# Tuning an antibody against a STAS domain

The target, a STAS domain-containing protein from Nitrincola: MSKAEAGIQVIPVAGDLLFSTVVEKRAALLSQIKQFQGPCQLDFSAVGRVDSSALSLWFCCERLALAKGIELTAINTPEDLLAIARLVGVEENLH

The starting antibody Fv: VH: EVQLVESGGGLVQPGGSLRLSCAASEFTFSSFGMSWVRQAPGKGLEWVSVINTSGRTFYADSVKGRFTISRDNSKNTLYLQMNSLRAEDTGVYYCARDFHGVFNYWGQGTLVTVSS VL: DIQMTQSPSSLSASVGDRVTITCQASQDIFKDLNWYQQKPGKAPKLLIFDVDELQTGVPSRFSASGSGTDFTFTISSLQPEDIATYYCHQSYSLPTTFGQGTRLEIK

Folding the sequences together gives this model.
Amino acid sequence: MSKAEAGIQVIPVAGDLLFSTVVEKRAALLSQIKQFQGPCQLDFSAVGRVDSSALSLWFCCERLALAKGIELTAINTPEDLLAIARLVGVEENLH
Amino acid sequence: EVQLVESGGGLVQPGGSLRLSCAASEFTFSSFGMSWVRQAPGKGLEWVSVINTSGRTFYADSVKGRFTISRDNSKNTLYLQMNSLRAEDTGVYYCARDFHGVFNYWGQGTLVTVSS
Amino acid sequence: DIQMTQSPSSLSASVGDRVTITCQASQDIFKDLNWYQQKPGKAPKLLIFDVDELQTGVPSRFSASGSGTDFTFTISSLQPEDIATYYCHQSYSLPTTFGQGTRLEIK
């Protein structure tokens, strides 16, 4: 049933994604991703300020999803995070 | 399962050149970065170079200016052009699939010996 | 460059023993620490990524922990097939670097 629509789990990400805040947010996001068997989306619509640790957060979620065979995408990605991703050539991963 | 097969190693004199290839299969090659990692006989692992999905390249200082990493996504092949080879370049060269810095799959390696 | 210091450089243990290897980074590397196993004559194999996440197919007797600069790798009950050299690896910044390795042997 390759065209059967699976439920997509939307996981909200909120607040600032800075070196001082991402450790706890990382643990919570990884836990939520591990619970799912189908596609997940990280929704960044409620994210405030970001620094380069936000990209590291996204990468660790991607590595876990790959290891678990889970499709992971980002939605409502902040422009500041997209700009950081562009500098390192990984902006495509955040759409 | 992911497969990576290196080739092109051999015996070469100091100052010589070699071109290594890594044939990739069983994954979408263009979606992953790729790295070369080497190991001198009886020694540990040393990262050599990476090429990311956008084609940006980075090198260890010990090889910068002498080695060139490249990829051909239409052929699912990673390359390492090694020029001005030195004895200290001797070792087994592994290609590795590089997912944001983590080497999650490795080839079996190809031996490069630089000796006069 | 970030130096990775592994301890011990070698050790011998009996089947069933708990084995612990430590890795120290010369600066804070957050949780960007990975562990590889290399059996004699073979390529390295990823065991654990991002400090404590097991790669697919890796037995649960392998575990690891740490953050910042101090990391620990554990085999809870050593098996004969665990004879290998183990490497820690920082993926925090380029040049990405490895520890010098820990050679593990069975008594």

Antibody residues carry H: for the heavy chain or L: for the light chain, and target residues have no prefix. Numbering runs sequentially along each chain instead of following an antibody scheme. Every structure and binding outcome here is a computational estimate, and none has been measured.

The site is mostly helical. In the starting model, CDR-H3 lies against Phe59, Glu62, Arg63 and Leu66, while CDR-H2 meets the stretch from Arg86 to Gly89. The light chain reaches Val23, Arg26, Lys34 and the helix around Arg63. Each step mutates the running best and is compared with it.

## The light-chain face and the edges of the site

What happens when L:K31E is paired with L:F49L?

Prediction: The pair weakens binding. In CDR-L1, glutamate removes the like-charge pairing of L:Lys31 with Arg26 but hardly reaches that arginine. In the framework, L:Phe49 covers Arg63, Leu64 and Ala67, whereas leucine keeps only Arg63. L:Thr56 also loses its hydrogen bond to the Ala67 backbone. Reduced coverage may outweigh the charge relief, though the two mutations are not separated.

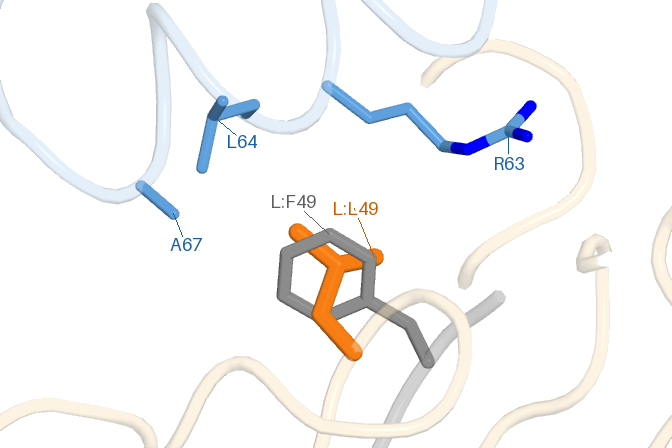
L:F49L beside Arg63, Leu64 and Ala67, with the old side chain in gray, the new one in orange and target residues in blue. Only one of the repeated predictions is pictured each time, with dashes for its possible hydrogen bonds; the description keeps to bonds found in a majority of the models.

How does H:N104S fare in CDR-H3?

Prediction: It ranks worse. The asparagine only grazes Leu66, and serine makes no consistent target contact. So small a change in contacts does not explain the loss.

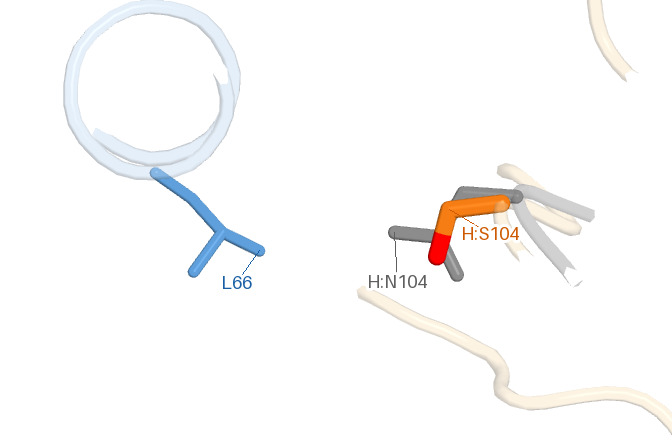
H:N104S near Leu66.

What about H:F32V together with L:Y92I?

Prediction: The calculation strongly disfavors them. H:Phe32 in CDR-H1 rests on Leu66, and L:Tyr92 in CDR-L3 brushes Phe19. With both rings replaced by smaller branched side chains, the antibody cannot be placed reliably, so the new contacts and each mutation's share are unknown.

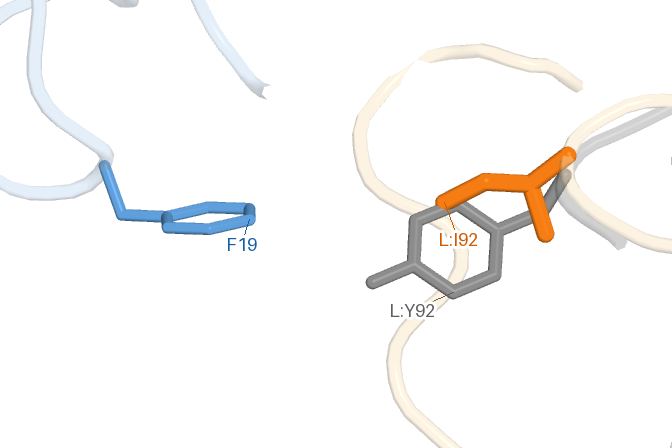
L:Y92I near Phe19, overlaid on the earlier design's pose.

## CDR-H2 and CDR-L1

What does H:R56K do in CDR-H2?

Prediction: It strengthens binding and becomes part of the running best. Arginine hydrogen-bonds to the backbone of Arg86 and Leu87. Lysine keeps the Leu87 bond and the packing on Val88, while H:Ser54 gains a bond to the Gly89 backbone. The slimmer side chain may let the loop settle more comfortably.

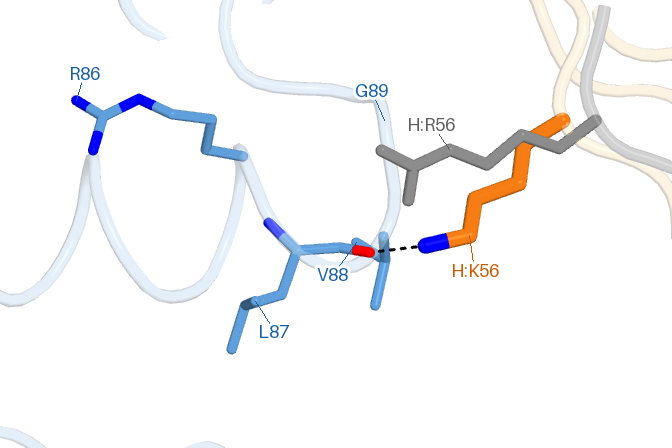
H:R56K alongside Arg86, Leu87, Val88 and Gly89.

And H:T53S combined with L:K31W?

Prediction: The pair is beneficial, and both mutations carry forward. Position H:53 goes from skimming Gly89 to having no stable contact. At L:31, a lysine crowding the positive Arg26 gives way to a tryptophan spanning Val22, Val23, Arg26, Ser56, Leu57 and Cys60. L:Phe30 also picks up Phe19, and L:Asp32 forms a salt bridge with Arg63. A broad ring suits this largely nonpolar patch and plausibly drives the gain, but neither mutation is tested alone.

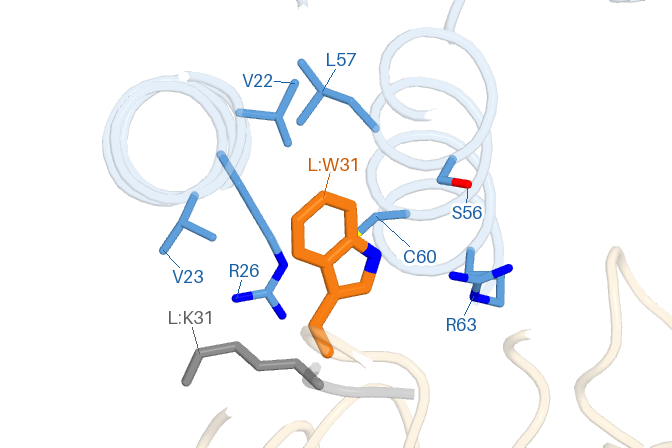
L:K31W among Val22, Val23, Arg26, Ser56, Leu57, Cys60 and Arg63.

## CDR-H3 and the Arg63 helix

How does H:V102W compare?

Prediction: It brings a large loss. Valine touches Arg63, and tryptophan extends to Leu66 and Ala67 as well. Neighboring H:His100 trades its packing on Glu62 for Val90. The bulky ring may displace the loop, so extra contact need not mean a better fit.

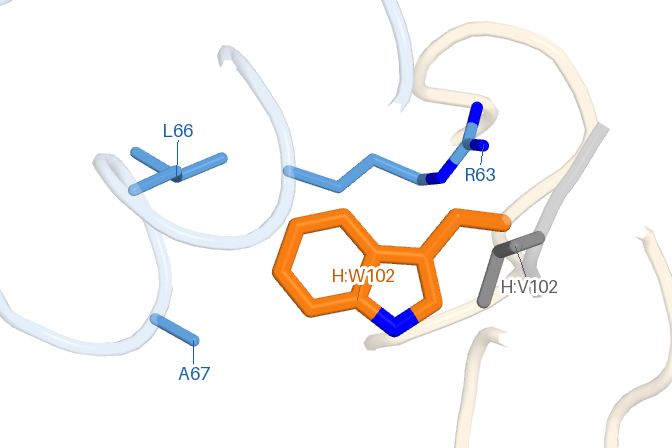
H:V102W against Arg63, Leu66 and Ala67.

Does H:F99Y make a difference?

Prediction: It is neutral and is not kept. Tyrosine preserves the phenylalanine's packing on Glu62, Arg63 and Leu66 and adds a hydrogen bond to Glu62, while H:Lys56 slips off Gly89. The new bond may only repay the cost of taking its polar groups out of water.

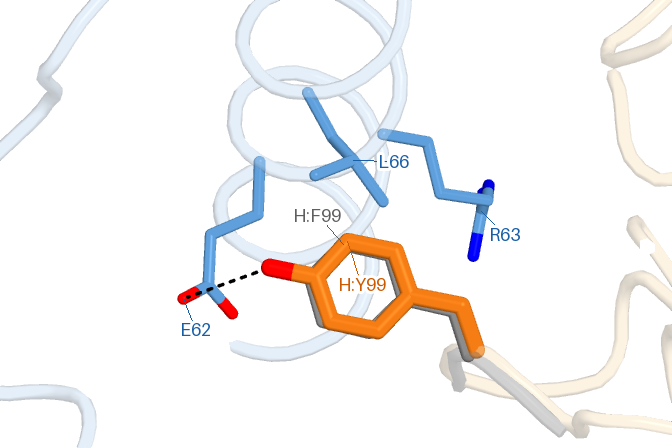
H:F99Y with Glu62, Arg63 and Leu66.

What follows from H:F99M plus L:E53R?

Prediction: This design ranks far worse, and no dependable complex emerges. Methionine removes the ring lying across Glu62, Arg63 and Leu66. In CDR-L2, arginine puts a positive charge where L:Glu53 forms a salt bridge with Lys34. Either change could be responsible.

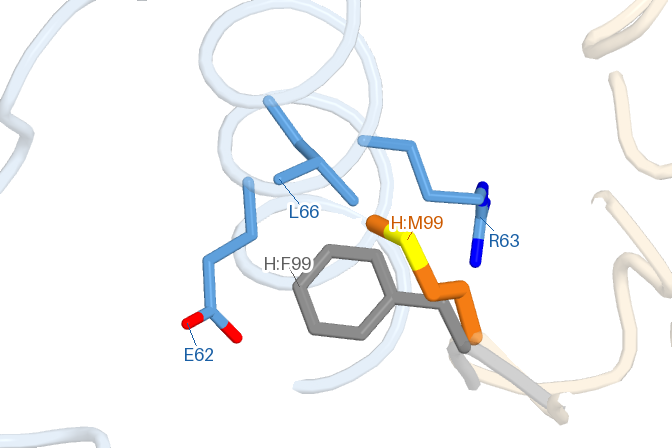
H:F99M near Glu62, Arg63 and Leu66, superimposed on the earlier design's pose.

What is the effect of L:F49I?

Prediction: It weakens binding sharply. Like leucine before it, isoleucine retains Arg63 but gives up Leu64 and Ala67, and L:Asp50 also stops packing on Arg63. Hydrophobicity alone seems insufficient at this framework position, where the flat shape of phenylalanine probably matters.

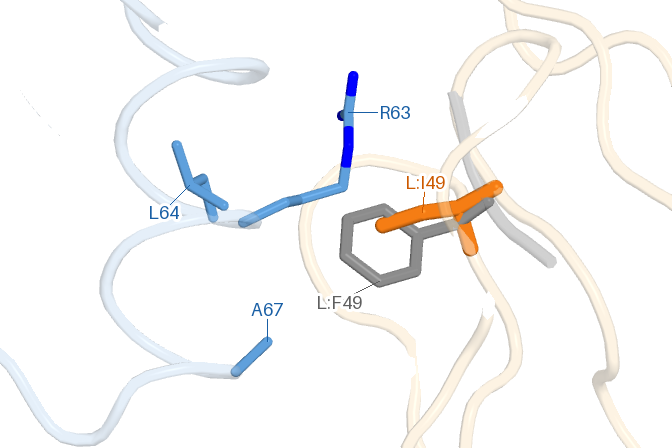
L:F49I next to Arg63, Leu64 and Ala67.

## CDR-L1 and its partner loops

How does L:F30V perform?

Prediction: It is deleterious. Phenylalanine packs against Phe19 and Val23, while valine only just reaches Val23. The shorter side chain probably leaves this nonpolar patch uncovered. H:Lys56 also loses the Arg86 backbone bond that it makes in the running best.

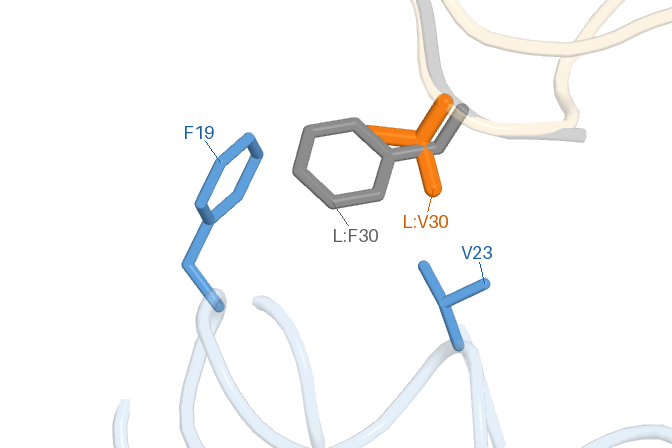
L:F30V facing Phe19 and Val23.

What if L:F30R comes with L:D50Y?

Prediction: The result is a large loss, with no trustworthy binding pose. Arginine puts a charge in place of the ring on Phe19 and Val23. Tyrosine replaces L:Asp50 of CDR-L2, which salt-bridges Arg63, packs on Cys60 and has a backbone hydrogen bond with Arg26. Both changes look costly, but their effects cannot be separated.

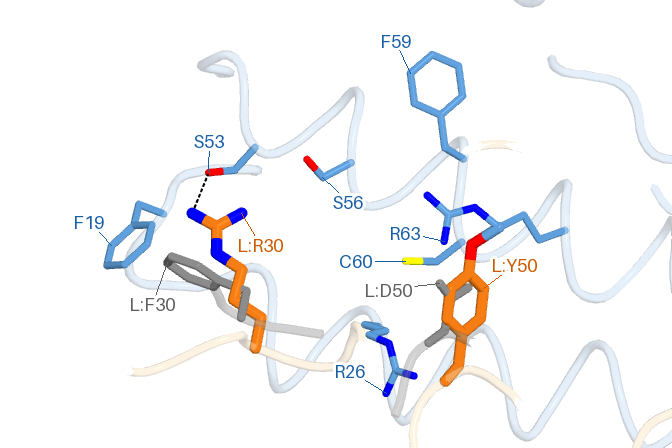
L:D50Y and L:F30R with nearby target residues, including Phe19, Arg26, Cys60 and Arg63.

Where do H:S54K and L:W31Y leave the design?

Prediction: It ranks worse. Lysine gains a salt bridge to Glu92 but forfeits the serine's bond to the Gly89 backbone, and H:Lys56 loses its contacts with Arg86, Val88 and Gly89. Tyrosine covers only Val23 and Arg26 of the tryptophan's patch. The new charge pair apparently cannot offset the thinner contact on both chains.

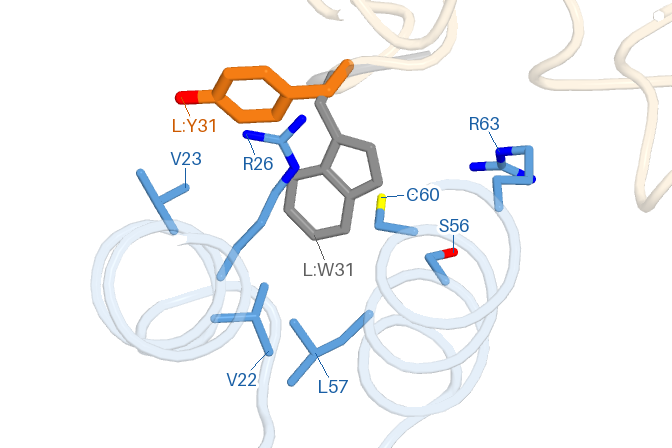
L:W31Y amid Val22, Val23, Arg26, Ser56, Leu57 and Cys60.

How about L:W31D with L:E53Y?

Prediction: They are strongly disfavored. Aspartate forms a salt bridge with Arg26 but abandons the rest of the tryptophan's patch. Tyrosine makes the opposite trade, giving up the Lys34 salt bridge to pack on Leu30, Lys34 and Leu64. Together with the earlier glutamate, this suggests that covering the surface near Arg26 matters more than complementing its charge.

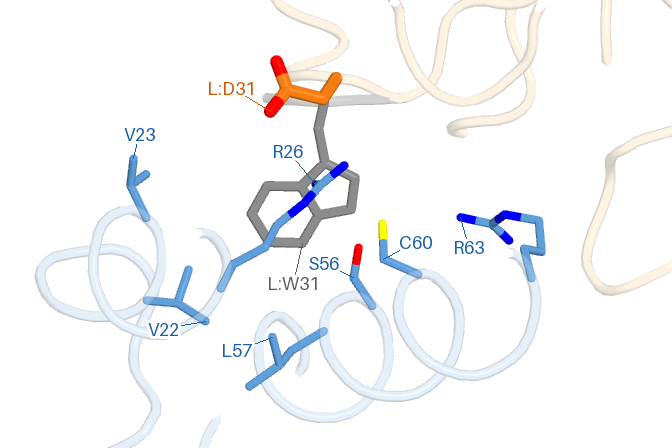
L:W31D by Arg26, with Val22, Val23, Ser56, Leu57 and Cys60 around it.

What comes of H:N52G and L:D50Y?

Prediction: Binding weakens greatly, and the antibody's position is uncertain. Glycine removes the CDR-H2 asparagine that hydrogen-bonds to the Val88 backbone, while tyrosine removes the charge paired with Arg63. Both designs carrying L:D50Y lack a reliable pose, which casts suspicion on it, although each has a second mutation.

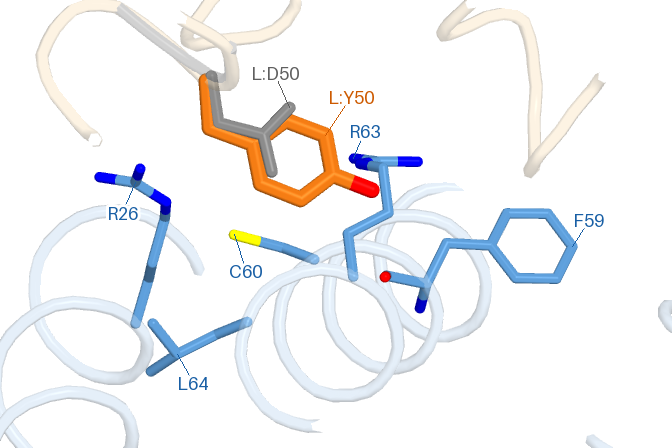
L:D50Y near Arg26, Cys60 and Arg63, placed on the earlier design's pose.

## Around Glu62, Arg63 and Arg26

What do H:F99S and H:H100K do to CDR-H3?

Prediction: They are deleterious. Serine keeps only Arg63 from the phenylalanine's contacts. Lysine turns the histidine's hydrogen bond with Glu62 into a salt bridge, stays on Phe59 and adds Val90. The lost ring packing may outweigh that bridge, though the lysine's own effect is unknown.

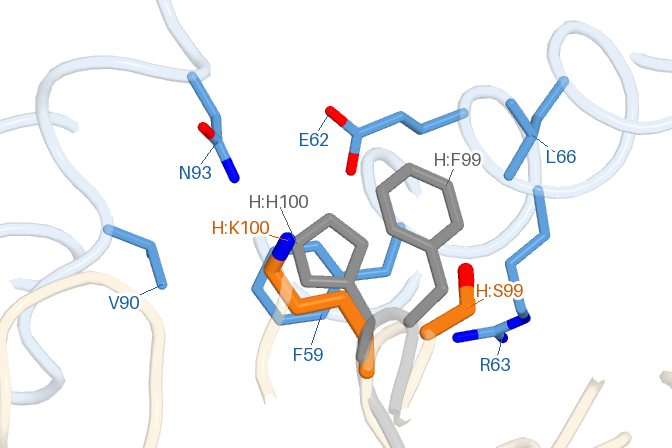
H:H100K and H:F99S with Phe59, Glu62, Arg63, Leu66 and Val90.

How do L:F49Y and L:E53Q compare with the running best?

Prediction: They amount to a loss. Tyrosine keeps the ring yet touches only Arg63, as leucine and isoleucine do. Glutamine reaches Leu30 but reduces the Lys34 salt bridge to a hydrogen bond. Across the interface, H:Asn52 and H:Ser54 lose their bonds to the target backbone, suggesting that the whole antibody shifts.

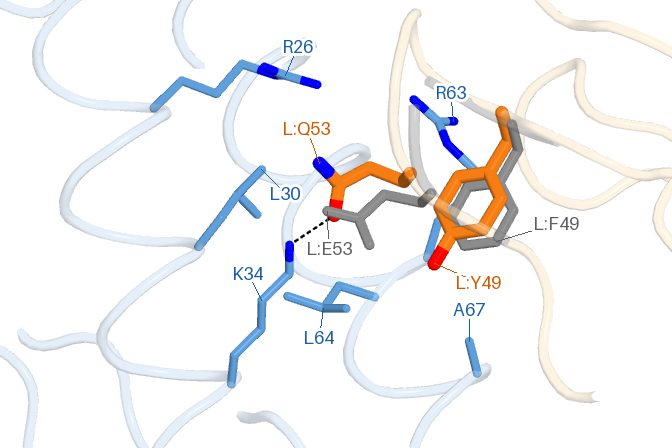
L:F49Y and L:E53Q near Leu30, Lys34, Arg63, Leu64 and Ala67.

What happens when H:F99Y is joined by L:W31M?

Prediction: The combination ranks far worse. Tyrosine again keeps the ring's packing and bonds to Glu62, but methionine reaches only Val23 and Arg26. H:Asn52 and H:Ser54 also let go of the target backbone. Since H:F99Y alone is neutral, losing the tryptophan is the likely cause.

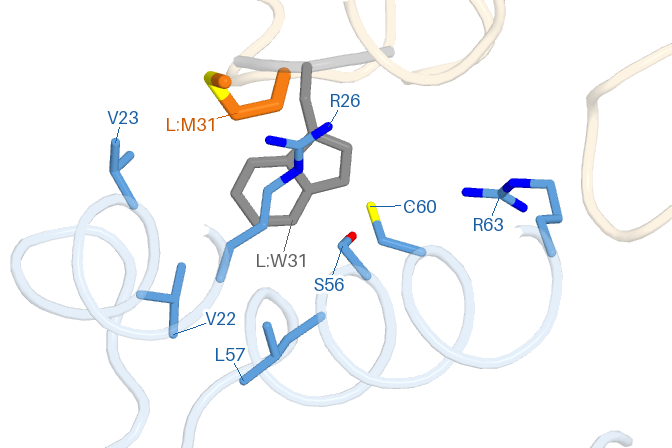
L:W31M in the patch formed by Val22, Val23, Arg26, Ser56, Leu57 and Cys60.

What does L:D32L change?

Prediction: Binding stays about the same, and the running best stands. The aspartate's salt bridge with Arg63 gives way to a glancing leucine contact, and a few contacts elsewhere drop out. This bridge seems dispensable, perhaps because L:Asp50 already pairs with the same arginine.

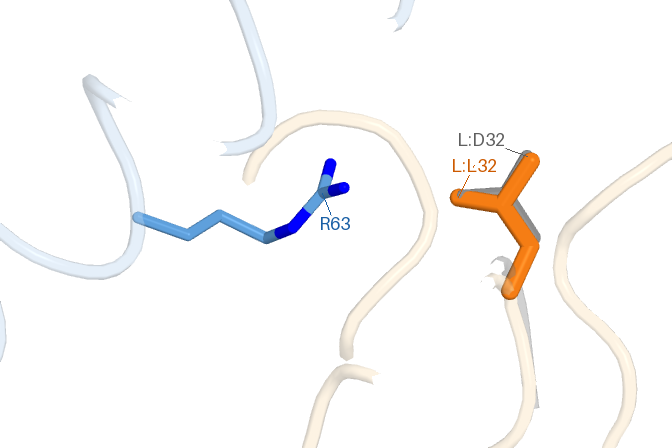
L:D32L beside Arg63.

## What this target wants

The best design carries H:T53S, H:R56K and L:K31W. It has a confidently modelled interface and is predicted to bind far better than the start.

Its sequence: VH: EVQLVESGGGLVQPGGSLRLSCAASEFTFSSFGMSWVRQAPGKGLEWVSVINSSGKTFYADSVKGRFTISRDNSKNTLYLQMNSLRAEDTGVYYCARDFHGVFNYWGQGTLVTVSS VL: DIQMTQSPSSLSASVGDRVTITCQASQDIFWDLNWYQQKPGKAPKLLIFDVDELQTGVPSRFSASGSGTDFTFTISSLQPEDIATYYCHQSYSLPTTFGQGTRLEIK

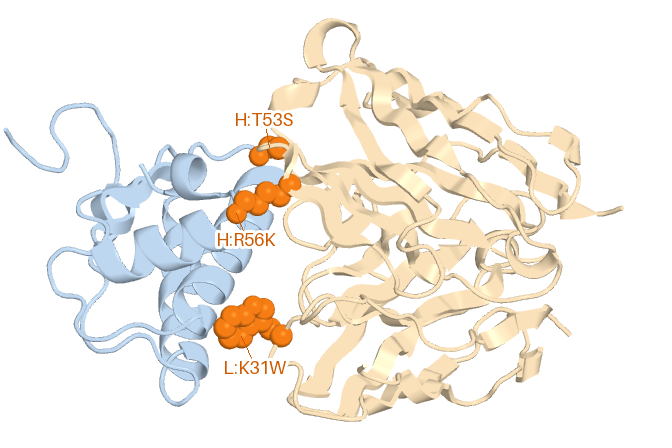
The whole final complex, with the target in pale blue, the antibody in pale orange and the side chains that differ from the start as orange spheres.

The predictions favor aromatic side chains of particular shapes on the target's helices: tryptophan at L:31 between Val22 and Cys60, phenylalanine at L:30 on Phe19 and Val23, and phenylalanine at L:49 across Arg63, Leu64 and Ala67. At H:99, phenylalanine and tyrosine serve about equally. CDR-H3 also fares better with the compact H:Val102 than with tryptophan, and with H:Asn104 than with serine.

Among the polar contacts, the calculation prefers lysine to arginine at H:56, where it joins H:Asn52 and H:Ser54 in bonding to the backbone from Arg86 to Gly89. It also favors designs that keep L:Asp50 opposite Arg63 and L:Glu53 opposite Lys34. The evidence for those four supporting residues, as for H:Phe32 and H:His100, comes only from paired mutations. L:Asp32 appears more forgiving.

What the predictions disfavor is shrinking the light chain's contact rings, adding bulk at H:102, and giving up broad packing in exchange for a new salt bridge.